Minibinder against a bacterial globin domain: working through the interface one variant at a time

The target is a globin domain-containing protein from a Xanthomonadales bacterium, and the sequence used here may be only one domain of it. Globins are compact, mostly helical proteins best known for holding a heme group. The binder is an 82-residue minibinder built from three helices.

Target sequence: MQIIQREIVRSSFAEMTPSTSALAQAFYQELFALDPGVHRLFVTDPHLQREKLLQMIGTAVDLLEDPERLKSLLQQLGRRHVGYGVRQSHYLLVGLALARSLERVLGDRCTAEVKQAWMRFCRLITRNMIAGAADLTAAA

Starting design: SRRPVSREQRRIIAALREDLREARRLFREGDRREFFGYARRVSFKLDRHILRFEDESPEAAERADDIADGLFLLQLAWLERR

The two are predicted to dock like this:
């Protein structure tokens, strides 16, 4: 990701900090609208799941300035998620749900540049988690 | 200044653009399984090249990332309104 796009993600996430609960709620609504069957991946308390999501996103945003650590973390998470039955199609749904939820929370502030920066951030997360999962299968 | 896009990187990027055109064809003509199976394989190829290009040429990585944007939007379009 370009330096300017990293800054867009950090600044827009900081703007949403007072409304991060609204982002998490919108995300789950959009995710279940896209695929109701994904519900079984989120069988725990929805409030707890919102906190976990926000913590993961915040950690990844904080690590945008340290790409090597971000890559390592995401590849580790990808390796762990293979055992949970999480597949590439699930990462796509998560990315789509996040994009639609950002539009709802940010409204007019969700410009084309904000959307592009977040889409690239989601794809950066996804490709590194998939690379971590692929390393596990390749090691066999 | 940064390293320009090499001839080999241009060939890879051109091949990735062809892969995106084939994904668009499958979006129009294929079924859900064909489209997402192909799109997954192209996404994986894109991811490997982008990760490598980031170390070699930021400009090459950007061109590959533009192709990845197009593929992501196509997958989104399938899930919303195919």
């Amino acid at each position: 990701m370009q330096i300017i796009q990293r800054e867009i993600v950090r600044s827009s996430f900081a703007e949403m900090t007072p409304s991060t609960s609204a982002l998490a709620q919108a995300f789950y609504q959009e995710l279940f609208a896209l695929d109701p069957g994904v519900h079984r991946l989120f069988v725990t308390d929805p409030h707890l799941q919102r906190e976990k999501l926000l913590q993961m996103i915040g950690t990844a945003v904080d690590l945008l300035e340290d790409p090597e650590r971000l890559k390592s973390l995401l590849q580790q998470l990808g390796r762990r998620h293979v055992g949970y039955g999480v597949r590439q199609s699930h990462y796509l749904l998560v990315g789509l749900a996040l994009a639609r939820s950002l539009e709802r929370v940010l409204g007019d502030r969700c410009t084309a540049e904000v959307k592009q920066a977040w889409m690239r951030f989601c794809r950066l997360i996804t490709r590194n988690m998939i690379a971590g999962a692929a390393d596990l299968t390749a090691a066999a | 200044s940064r390293r320009p896009v090499s001839r080999e990187q241009r060939r890879i990027i051109a091949a990735l653009r062809e892969d995106l055109r084939e994904a668009r064809r499958l979006f129009r003509e294929g079924d859900r399984r064909e489209f997402f199976g192909y799109a997954r394989r192209v996404s994986f190829k894109l991811d490997r090249h982008i990760l490598r290009f980031e170390d070699e040429s930021p400009e090459a990585a950007e061109r590959a990332d533009d192709i990845a944007d197009g593929l992501f939007l196509l997958q989104l379009a399938w899930l919303e309104r195919r």

The site lies mainly on two stretches of target helix, and it has two characters. One part is greasy: Leu92, Leu93, Gly95, Leu96 and Met119, with Ile130 further along. The other is strongly positive: Arg120, Arg123 and Arg127, with Arg100 off to one side. Gln2, Gln88 and Gln116 add polar spots around them. The starting binder meets this surface with helices 2 and 3. Its Phe72, Leu73, Leu76 and Leu79 cover the greasy part, while Glu54, Glu62, Asp65, Asp66 and Asp69 face the arginines.

Structures and binding outcomes alike are computer estimates derived from predicted interfaces; nothing here has been measured. Each variant below is compared with the current lead, which at first is the starting design.

The first variant combines Phe36Tyr on helix 2 with Glu80Trp on helix 3. Phe36 only grazes the target's Leu92, and Glu80 forms a salt bridge with the target's Arg100. The pair is about as likely to bind as before, by the model, so the current lead stays. Tyr36 now rests on the target's Ser89, and Trp80 lies against Arg100. A plausible reading is that a broad aromatic surface on Arg100 makes up for the lost charge pair.

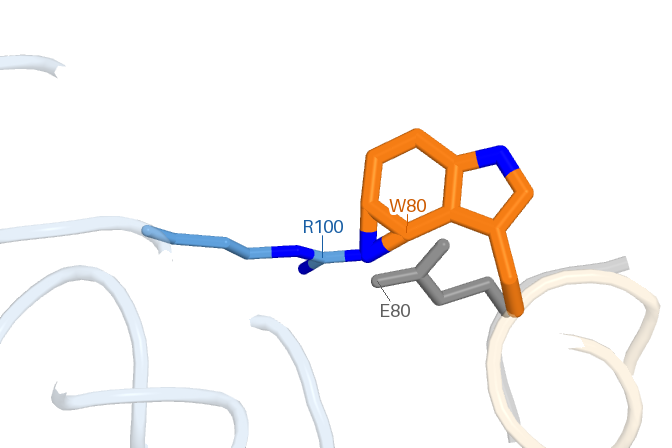
Close-up of Glu80Trp with the target's Arg100; the old side chain is gray, the new one orange and the target's residues blue. Throughout, dashed lines are the polar contacts of just the one model drawn; a bond that most other predictions lack is treated as absent in the text.

Next come Glu62Tyr and Leu73Phe, both on helix 3. Glu62 hydrogen-bonds to the target's Gln2 and pairs with the positive charge of its Arg120, while Leu73 sits against the target's Met119. This variant is less likely to bind, by the model, and is dropped. Phe73 still covers Met119, and Tyr62 still touches Gln2, but the salt bridge to Arg120 is gone. Losing that charge pair is the likeliest cause, though the two mutations are not separated.

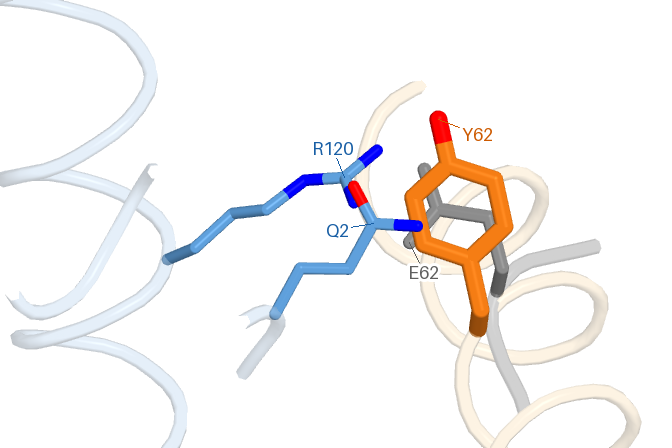
Close-up of Glu62Tyr with the target's Gln2 and Arg120.

Position 62 changes again in the next variant, Glu62Phe, this time alongside Ala68Leu. Ala68 is a small residue on helix 3 that lies against the target's Arg123. By the model, the double mutant is much less likely to bind, and the current lead is unchanged. Neither new side chain can be placed reliably, so there are no new contacts to interpret. Phe62 cannot pair with Arg120, and Leu68 needs more room than alanine; either could contribute.

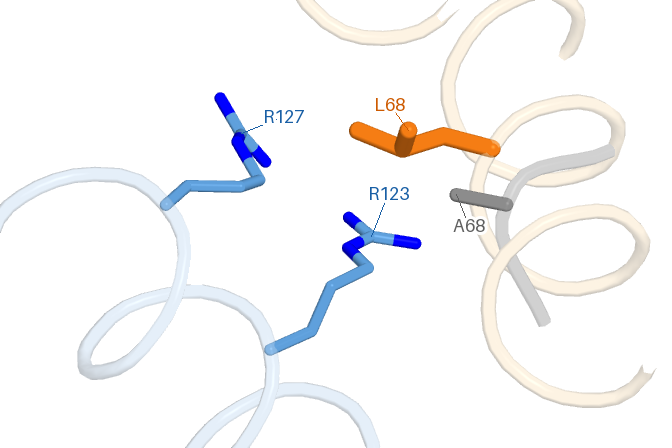
Close-up of Ala68Leu with the target's Arg123 and Arg127.

Phe44Arg and Ile50Arg put two positive charges on helix 2. Phe44 covers the target's Ile130, and Ile50 lies along the target's Arg127. The model rates this variant less likely to bind, and it goes no further. Its predicted interface is too uncertain to read contacts from. The probable reason is charge: an arginine at position 50 would sit near an arginine of the target, and one at position 44 would replace a greasy side chain beside Ile130.

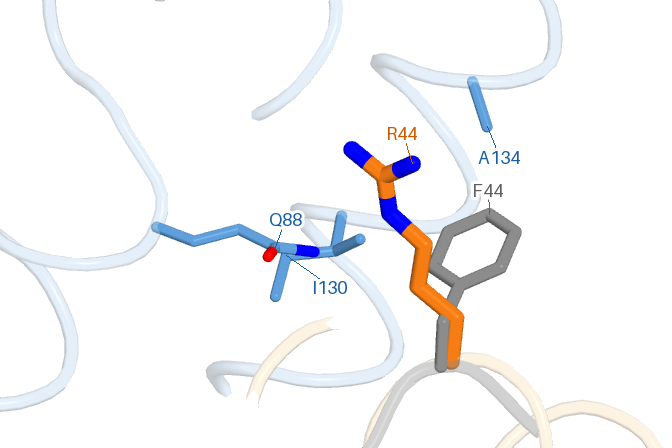
Close-up of Phe44Arg, with the variant laid onto the earlier design's pose, near the target's Gln88, Ile130 and Ala134.

The next variant has Asp47Asn on helix 2 and Phe72His on helix 3. Asp47 lies against the target's Arg127. Phe72 is central to the greasy patch, touching the target's Leu92, Gly95, Leu96, Met119 and Arg123. Together the mutations make the design much more likely to bind, by the model, so both are carried forward in a new current lead. Asn47 stays on Arg127, while His72 keeps Met119 and Arg123, adds a hydrogen bond to Arg123 and gives up the other three. That hydrogen bond may help, but the contacts as a whole don't explain so large a gain, and nothing here says which mutation earns it.

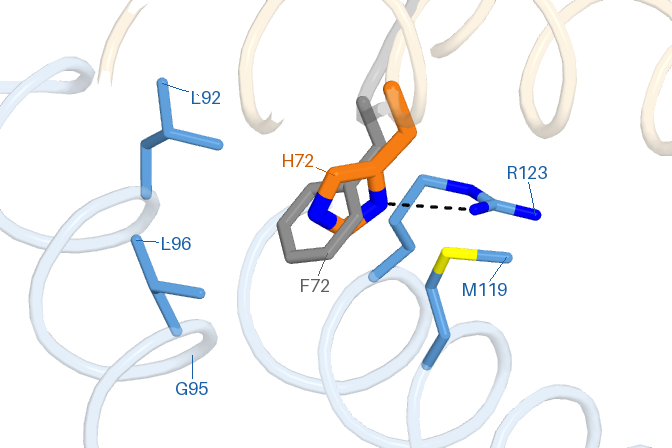
Close-up of Phe72His with the target's Leu92, Gly95, Leu96, Met119 and Arg123.

On this lead, Phe44Lys is paired with Asp69Gly. Phe44 now only skims the target's Gln88. Asp69 is busy: it hydrogen-bonds to the target's Gln116, touches Met119 and forms salt bridges with Arg120 and Arg123. Even so, the variant is neither more nor less likely to bind, by the model, and the lead stays put. Lys44 makes no steady contact, Gly69 just reaches Arg123, and Glu62 loses its salt bridge with Arg120. Asp65 does gain one with Arg127, which may offset part of the loss, but the contacts alone would suggest a worse result.

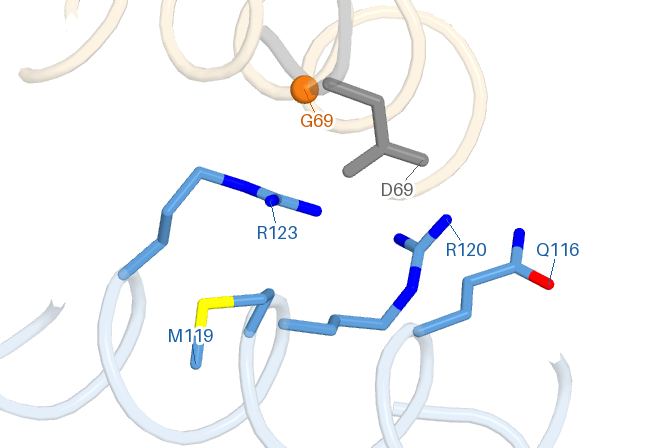
Close-up of Asp69Gly with the target's Gln116, Met119, Arg120 and Arg123.

Leu51Phe on helix 2 is then tried with Ala68Leu, the second appearance of that mutation. Leu51 lies against the target's Arg127, and Ala68 against its Arg123. The outcome is a design much less likely to bind, by the model, and the lead is kept. Again the new side chains have no dependable position. Both mutations add bulk where the binder already sits close to the target, so crowding is a reasonable guess.

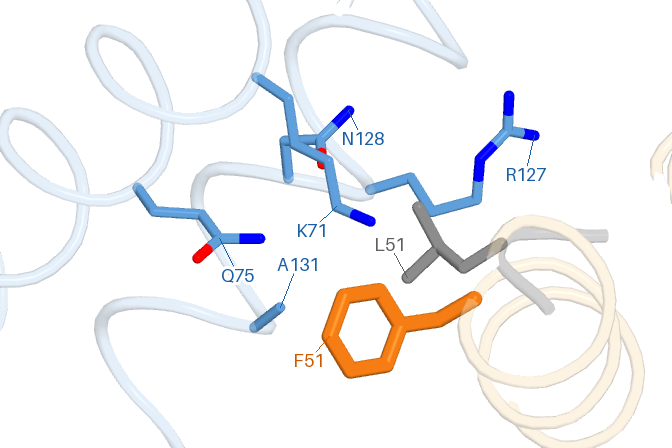
Close-up of Leu51Phe with the target's Lys71, Gln75, Arg127, Asn128 and Ala131.

Arg40Lys and Glu62Pro follow. Arg40, on helix 2, lightly contacts the target's Gln88; Glu62 touches the target's Gln2 and holds the salt bridge with Arg120. This pair is less likely to bind, by the model, and isn't adopted. Lys40 behaves much like the arginine it replaces, whereas Pro62 offers only slight contact with Gln2 and nothing to Arg120. The missing negative charge is the simplest explanation.

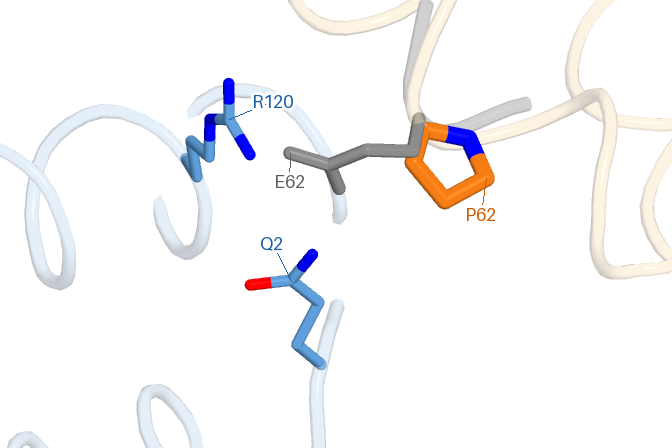
Close-up of Glu62Pro with the target's Gln2 and Arg120.

Asn47Arg and Glu54Arg both act near the target's Arg127: Asn47 lies against it, and Glu54 forms a salt bridge with it. The model finds this variant much less likely to bind, and the lead remains. Neither arginine is placed with any certainty. Two positive charges brought towards a third, with a favorable acid removed, would be expected to repel.

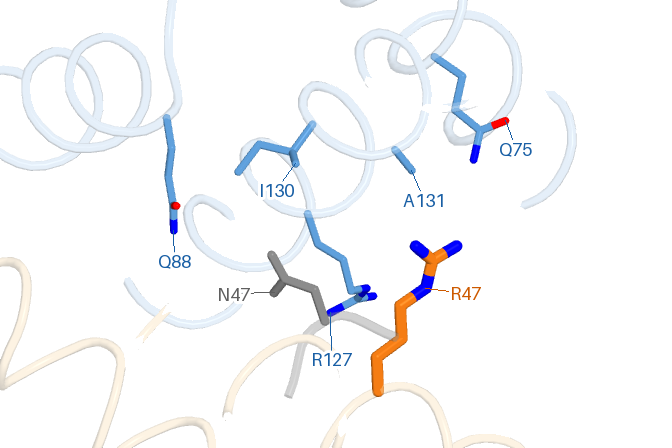
Close-up of Asn47Arg with the target's Gln75, Gln88, Arg127, Ile130 and Ala131.

His72Phe restores the original residue at position 72, and Leu73Glu comes with it. In the current lead, His72 touches the target's Met119 and hydrogen-bonds to its Arg123, and Leu73 lies on Met119. The combination is plainly more likely to bind, by the model, and both mutations are carried into a new lead, which also keeps Asn47. Phe72 now reaches the target's Gly95, Leu96, Ala99, Met119 and Arg123, Glu73 stays against Met119, and Arg40, Ser43 and Phe44 all meet Leu92. Fuller cover of the greasy patch probably helps, although the share owed to Glu73 isn't isolated.

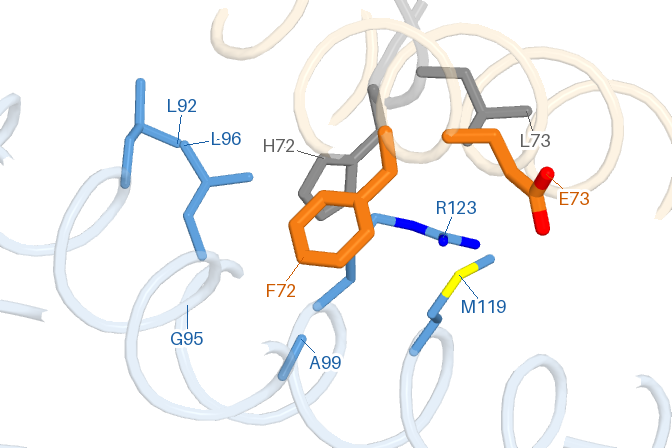
Close-up of His72Phe and Leu73Glu with the target's Leu92, Gly95, Leu96, Ala99, Met119 and Arg123.

Asp65Glu is now combined with Trp78Phe, both on helix 3. Asp65 forms salt bridges with the target's Arg120 and Arg123, and its backbone hydrogen-bonds to Arg123; Trp78 has no steady target contact. By the model, the variant is about equally likely to bind, and the lead doesn't change. Glu65 pairs with Arg123 and Arg127 instead, and Phe78 still touches nothing on the target. The longer acid seems to trade one arginine for another and keep the charge match.

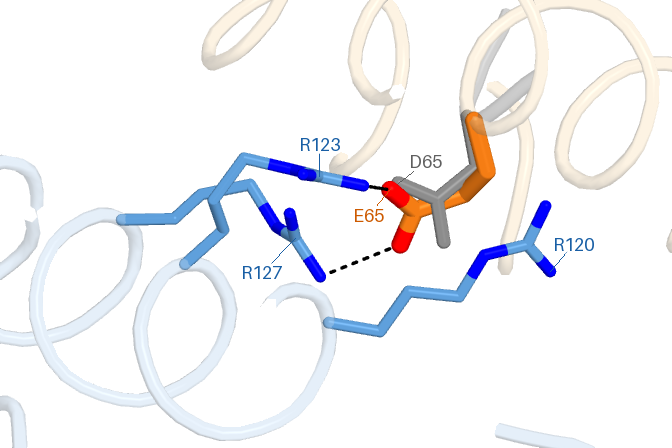
Close-up of Asp65Glu with the target's Arg120, Arg123 and Arg127.

The same Asp65Glu returns with Glu22Arg, a mutation on helix 1, where Glu22 has no steady contact with the target. No real change in the likelihood of binding appears, by the model, so the lead holds. Glu65 again pairs with Arg123 and Arg127 rather than with Arg120, and Arg22 stays clear of the target. Retained negative charge at 65 fits the even result.

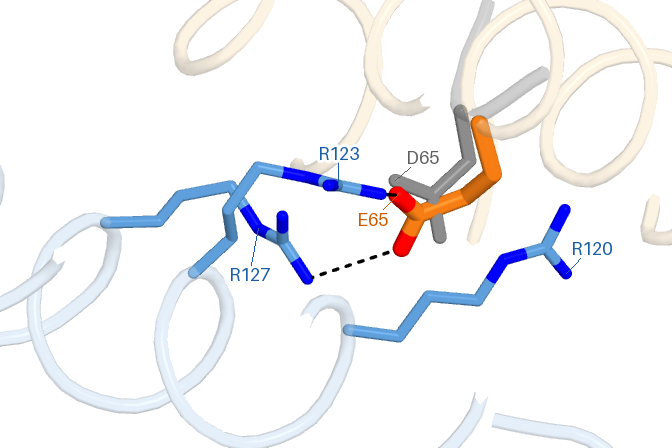
Close-up of Asp65Glu, here made alongside Glu22Arg, with the target's Arg120, Arg123 and Arg127.

Glu73Asp and Leu79Phe come next on helix 3. Glu73 lies against the target's Met119, and Leu79 against its Leu34 and Arg100. This version is less likely to bind, by the model, and is set aside. Asp73 loses steady contact, Phe79 keeps Leu34 but not Arg100, and Arg40, Ser43 and Phe44 all come away from Leu92. The shorter acid may simply fall short of Met119, but the phenylalanine could equally be at fault.

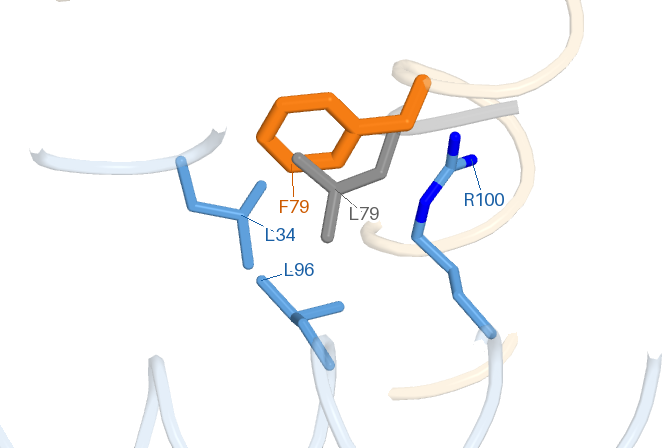
Close-up of Leu79Phe with the target's Leu34, Leu96 and Arg100.

Pro58Asp, at the start of helix 3, is tested together with Asp65Glu. Pro58 has no steady contact with the target; Asp65 has the arginine contacts already described. The variant ranks level with the lead, equally likely to bind by the model, and isn't carried forward. Glu65 lies against Arg120 and pairs with Arg123 and Arg127, while Asp58 touches nothing. Elsewhere, Asp55 gains a salt bridge with the target's Lys71, but Phe44 loses Ile130 and Phe72 loses Arg123, so gains and losses may roughly cancel.

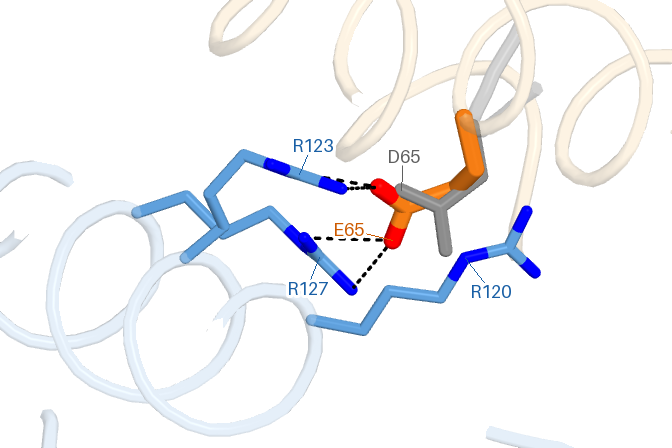
Close-up of Asp65Glu, here made alongside Pro58Asp, with the target's Arg120, Arg123 and Arg127.

Glu22Arg reappears with Arg82Gln, at the loose end of the chain. Neither original residue has a steady target contact. The design is just as likely to bind as the lead, by the model, and the lead stays. The new residues don't touch the target either, which probably accounts for the flat result.

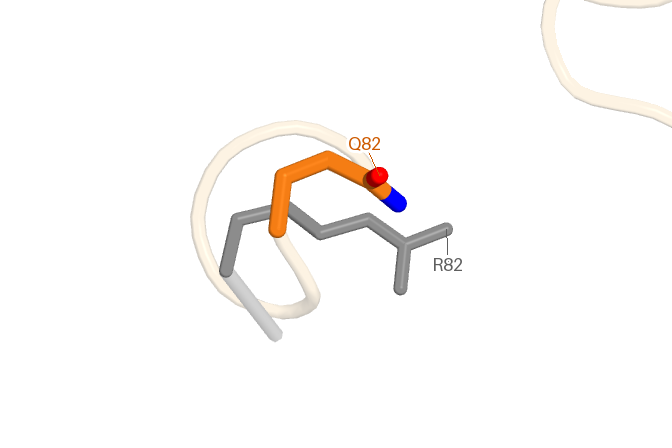
Close-up of Arg82Gln, with no target residue close enough to be drawn.

Asp65His and Leu79Glu alter two contact positions on helix 3 at once: the acid facing the target's Arg120 and Arg123, and the leucine against its Leu34 and Arg100. The pair is much less likely to bind, by the model, and is rejected. The binder's whole pose shifts, His65 has only slight contact with the two arginines, Glu79 only slight contact with Leu96 and Arg100, and Arg40 and Ser43 lose Leu92. One mutation removes a negative charge from a positive area and the other a greasy side chain from Leu34; both are plausible causes.

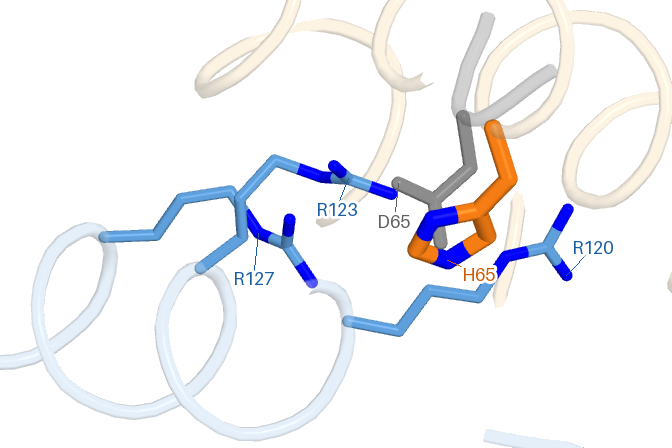
Close-up of Asp65His with the target's Arg120, Arg123 and Arg127.

Glu62Trp is paired with Glu80Gln. Glu62 holds its salt bridge with the target's Arg120, while Glu80 now sits near the target's Glu103, an unfavorable pairing of like charges. By the model, this variant is less likely to bind, and the lead survives. Trp62 covers Gln2 but cannot pair with Arg120, and Gln80 makes slight contact with Leu96 and Arg100. Easing the clash with Glu103 evidently isn't enough; the lost salt bridge at 62 is the likelier problem.

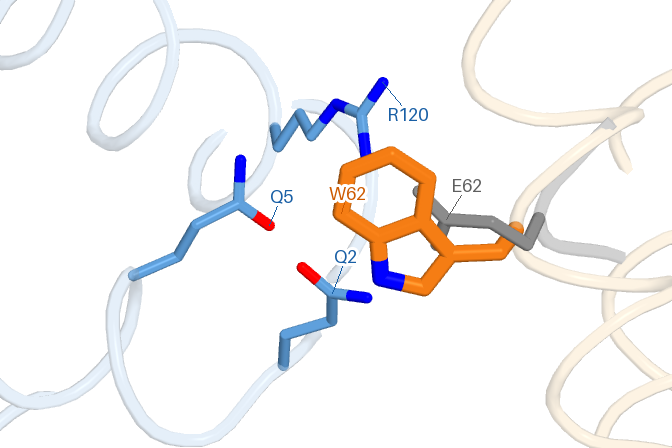
Close-up of Glu62Trp with the target's Gln2, Gln5 and Arg120.

Arg2Ser and Arg82Gln change the two ends of the chain, where neither arginine has a steady target contact. The variant is no more and no less likely to bind, by the model, and the lead is kept. Ser2 and Gln82 stay away from the target too. Leu76 loses its contact with Met119, apparently without consequence.

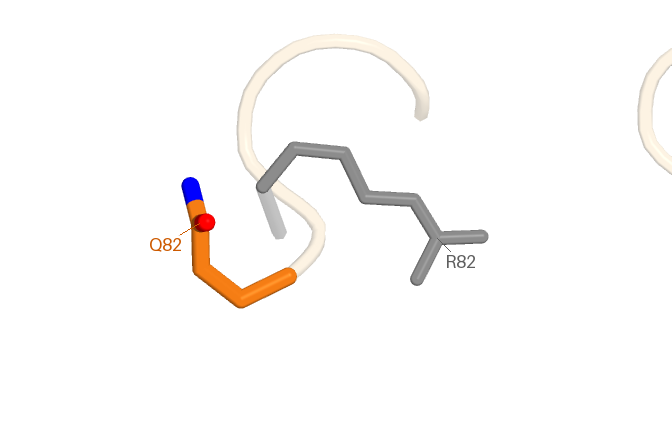
Close-up of Arg82Gln, here made alongside Arg2Ser, with no target residue close enough to be drawn.

The last variant joins Arg3Ser, near the front of the chain and out of contact, with Asp65Glu, which alters the residue paired with Arg120 and Arg123. It is about as likely to bind as the lead, by the model, so nothing is carried forward. Ser3 remains out of contact, and Glu65 once more pairs with Arg123 and Arg127, consistent with either acid serving at this position.

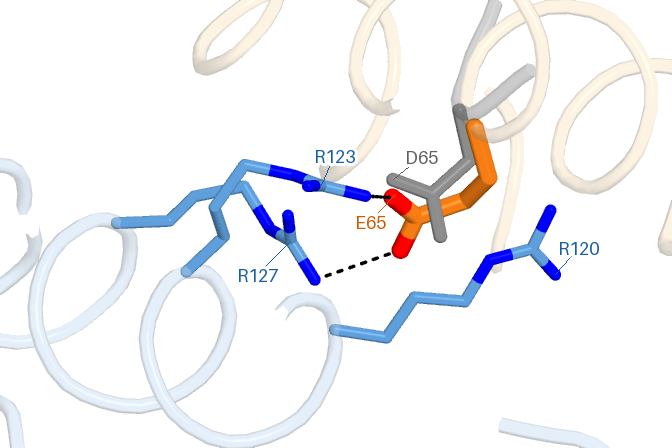
Close-up of Asp65Glu, here made alongside Arg3Ser, with the target's Arg120, Arg123 and Arg127.

The overall best is therefore the lead that arose from His72Phe with Leu73Glu. Since Phe72 is back to the original residue, it differs from the starting design at just two positions, Asp47Asn and Leu73Glu, and is much more likely to bind than that design, by the model.

Final sequence: SRRPVSREQRRIIAALREDLREARRLFREGDRREFFGYARRVSFKLNRHILRFEDESPEAAERADDIADGLFELQLAWLERR

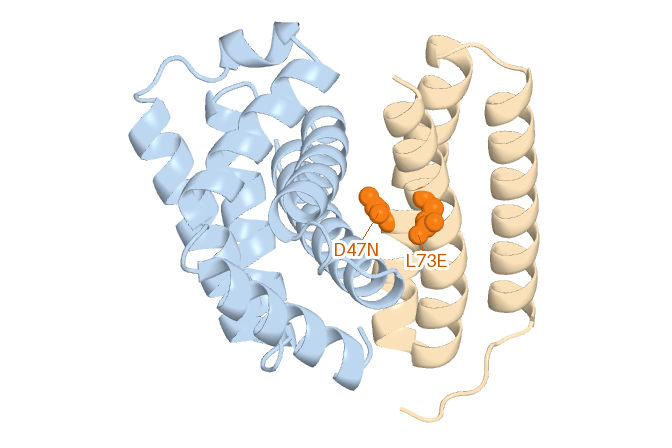
The whole final complex, with the target in pale blue, the binder in pale orange and the side chains that differ from the start as orange spheres.

What does this target want from a binder? The predictions favor negative charge facing the target's arginines. Glu62 is the clearest case: Tyr, Phe, Pro and Trp there all appear in variants that fare worse, each alongside another mutation. At position 65 either acid serves, while His appears only in a much poorer pair. Asp69 makes many contacts, yet Gly was tolerated on an earlier lead, so its importance is less certain.

Around the target's Arg127, the predictions favor Asn47, Ile50, Leu51 and Glu54, and they disfavor adding positive charge at 47, 50 or 54. Ala68 looks best kept small, as both variants with Leu there fall far behind, though never with Leu alone.

For the greasy patch, Phe72 and Leu76 supply broad cover, and Leu79 is favored over Phe or Glu, again judged only from paired mutations. Phe44 suits its surroundings in the final model, but Lys was tolerated there earlier. Glu73 arrives with a gain, and the variants with Phe or Asp there do worse, so it is worth keeping while its own contribution stays open. So does that of Asn47. Glu80, close to the target's Glu103, is an unsettled spot: Trp was neutral there on the starting design, and Gln was tested only beside a damaging change at 62.

Positions away from the target, such as 2, 3, 22, 58, 78 and 82, hardly move the prediction. For predicted binding, effort is better spent on the acids facing the arginines and on the greasy side chains of helix 3.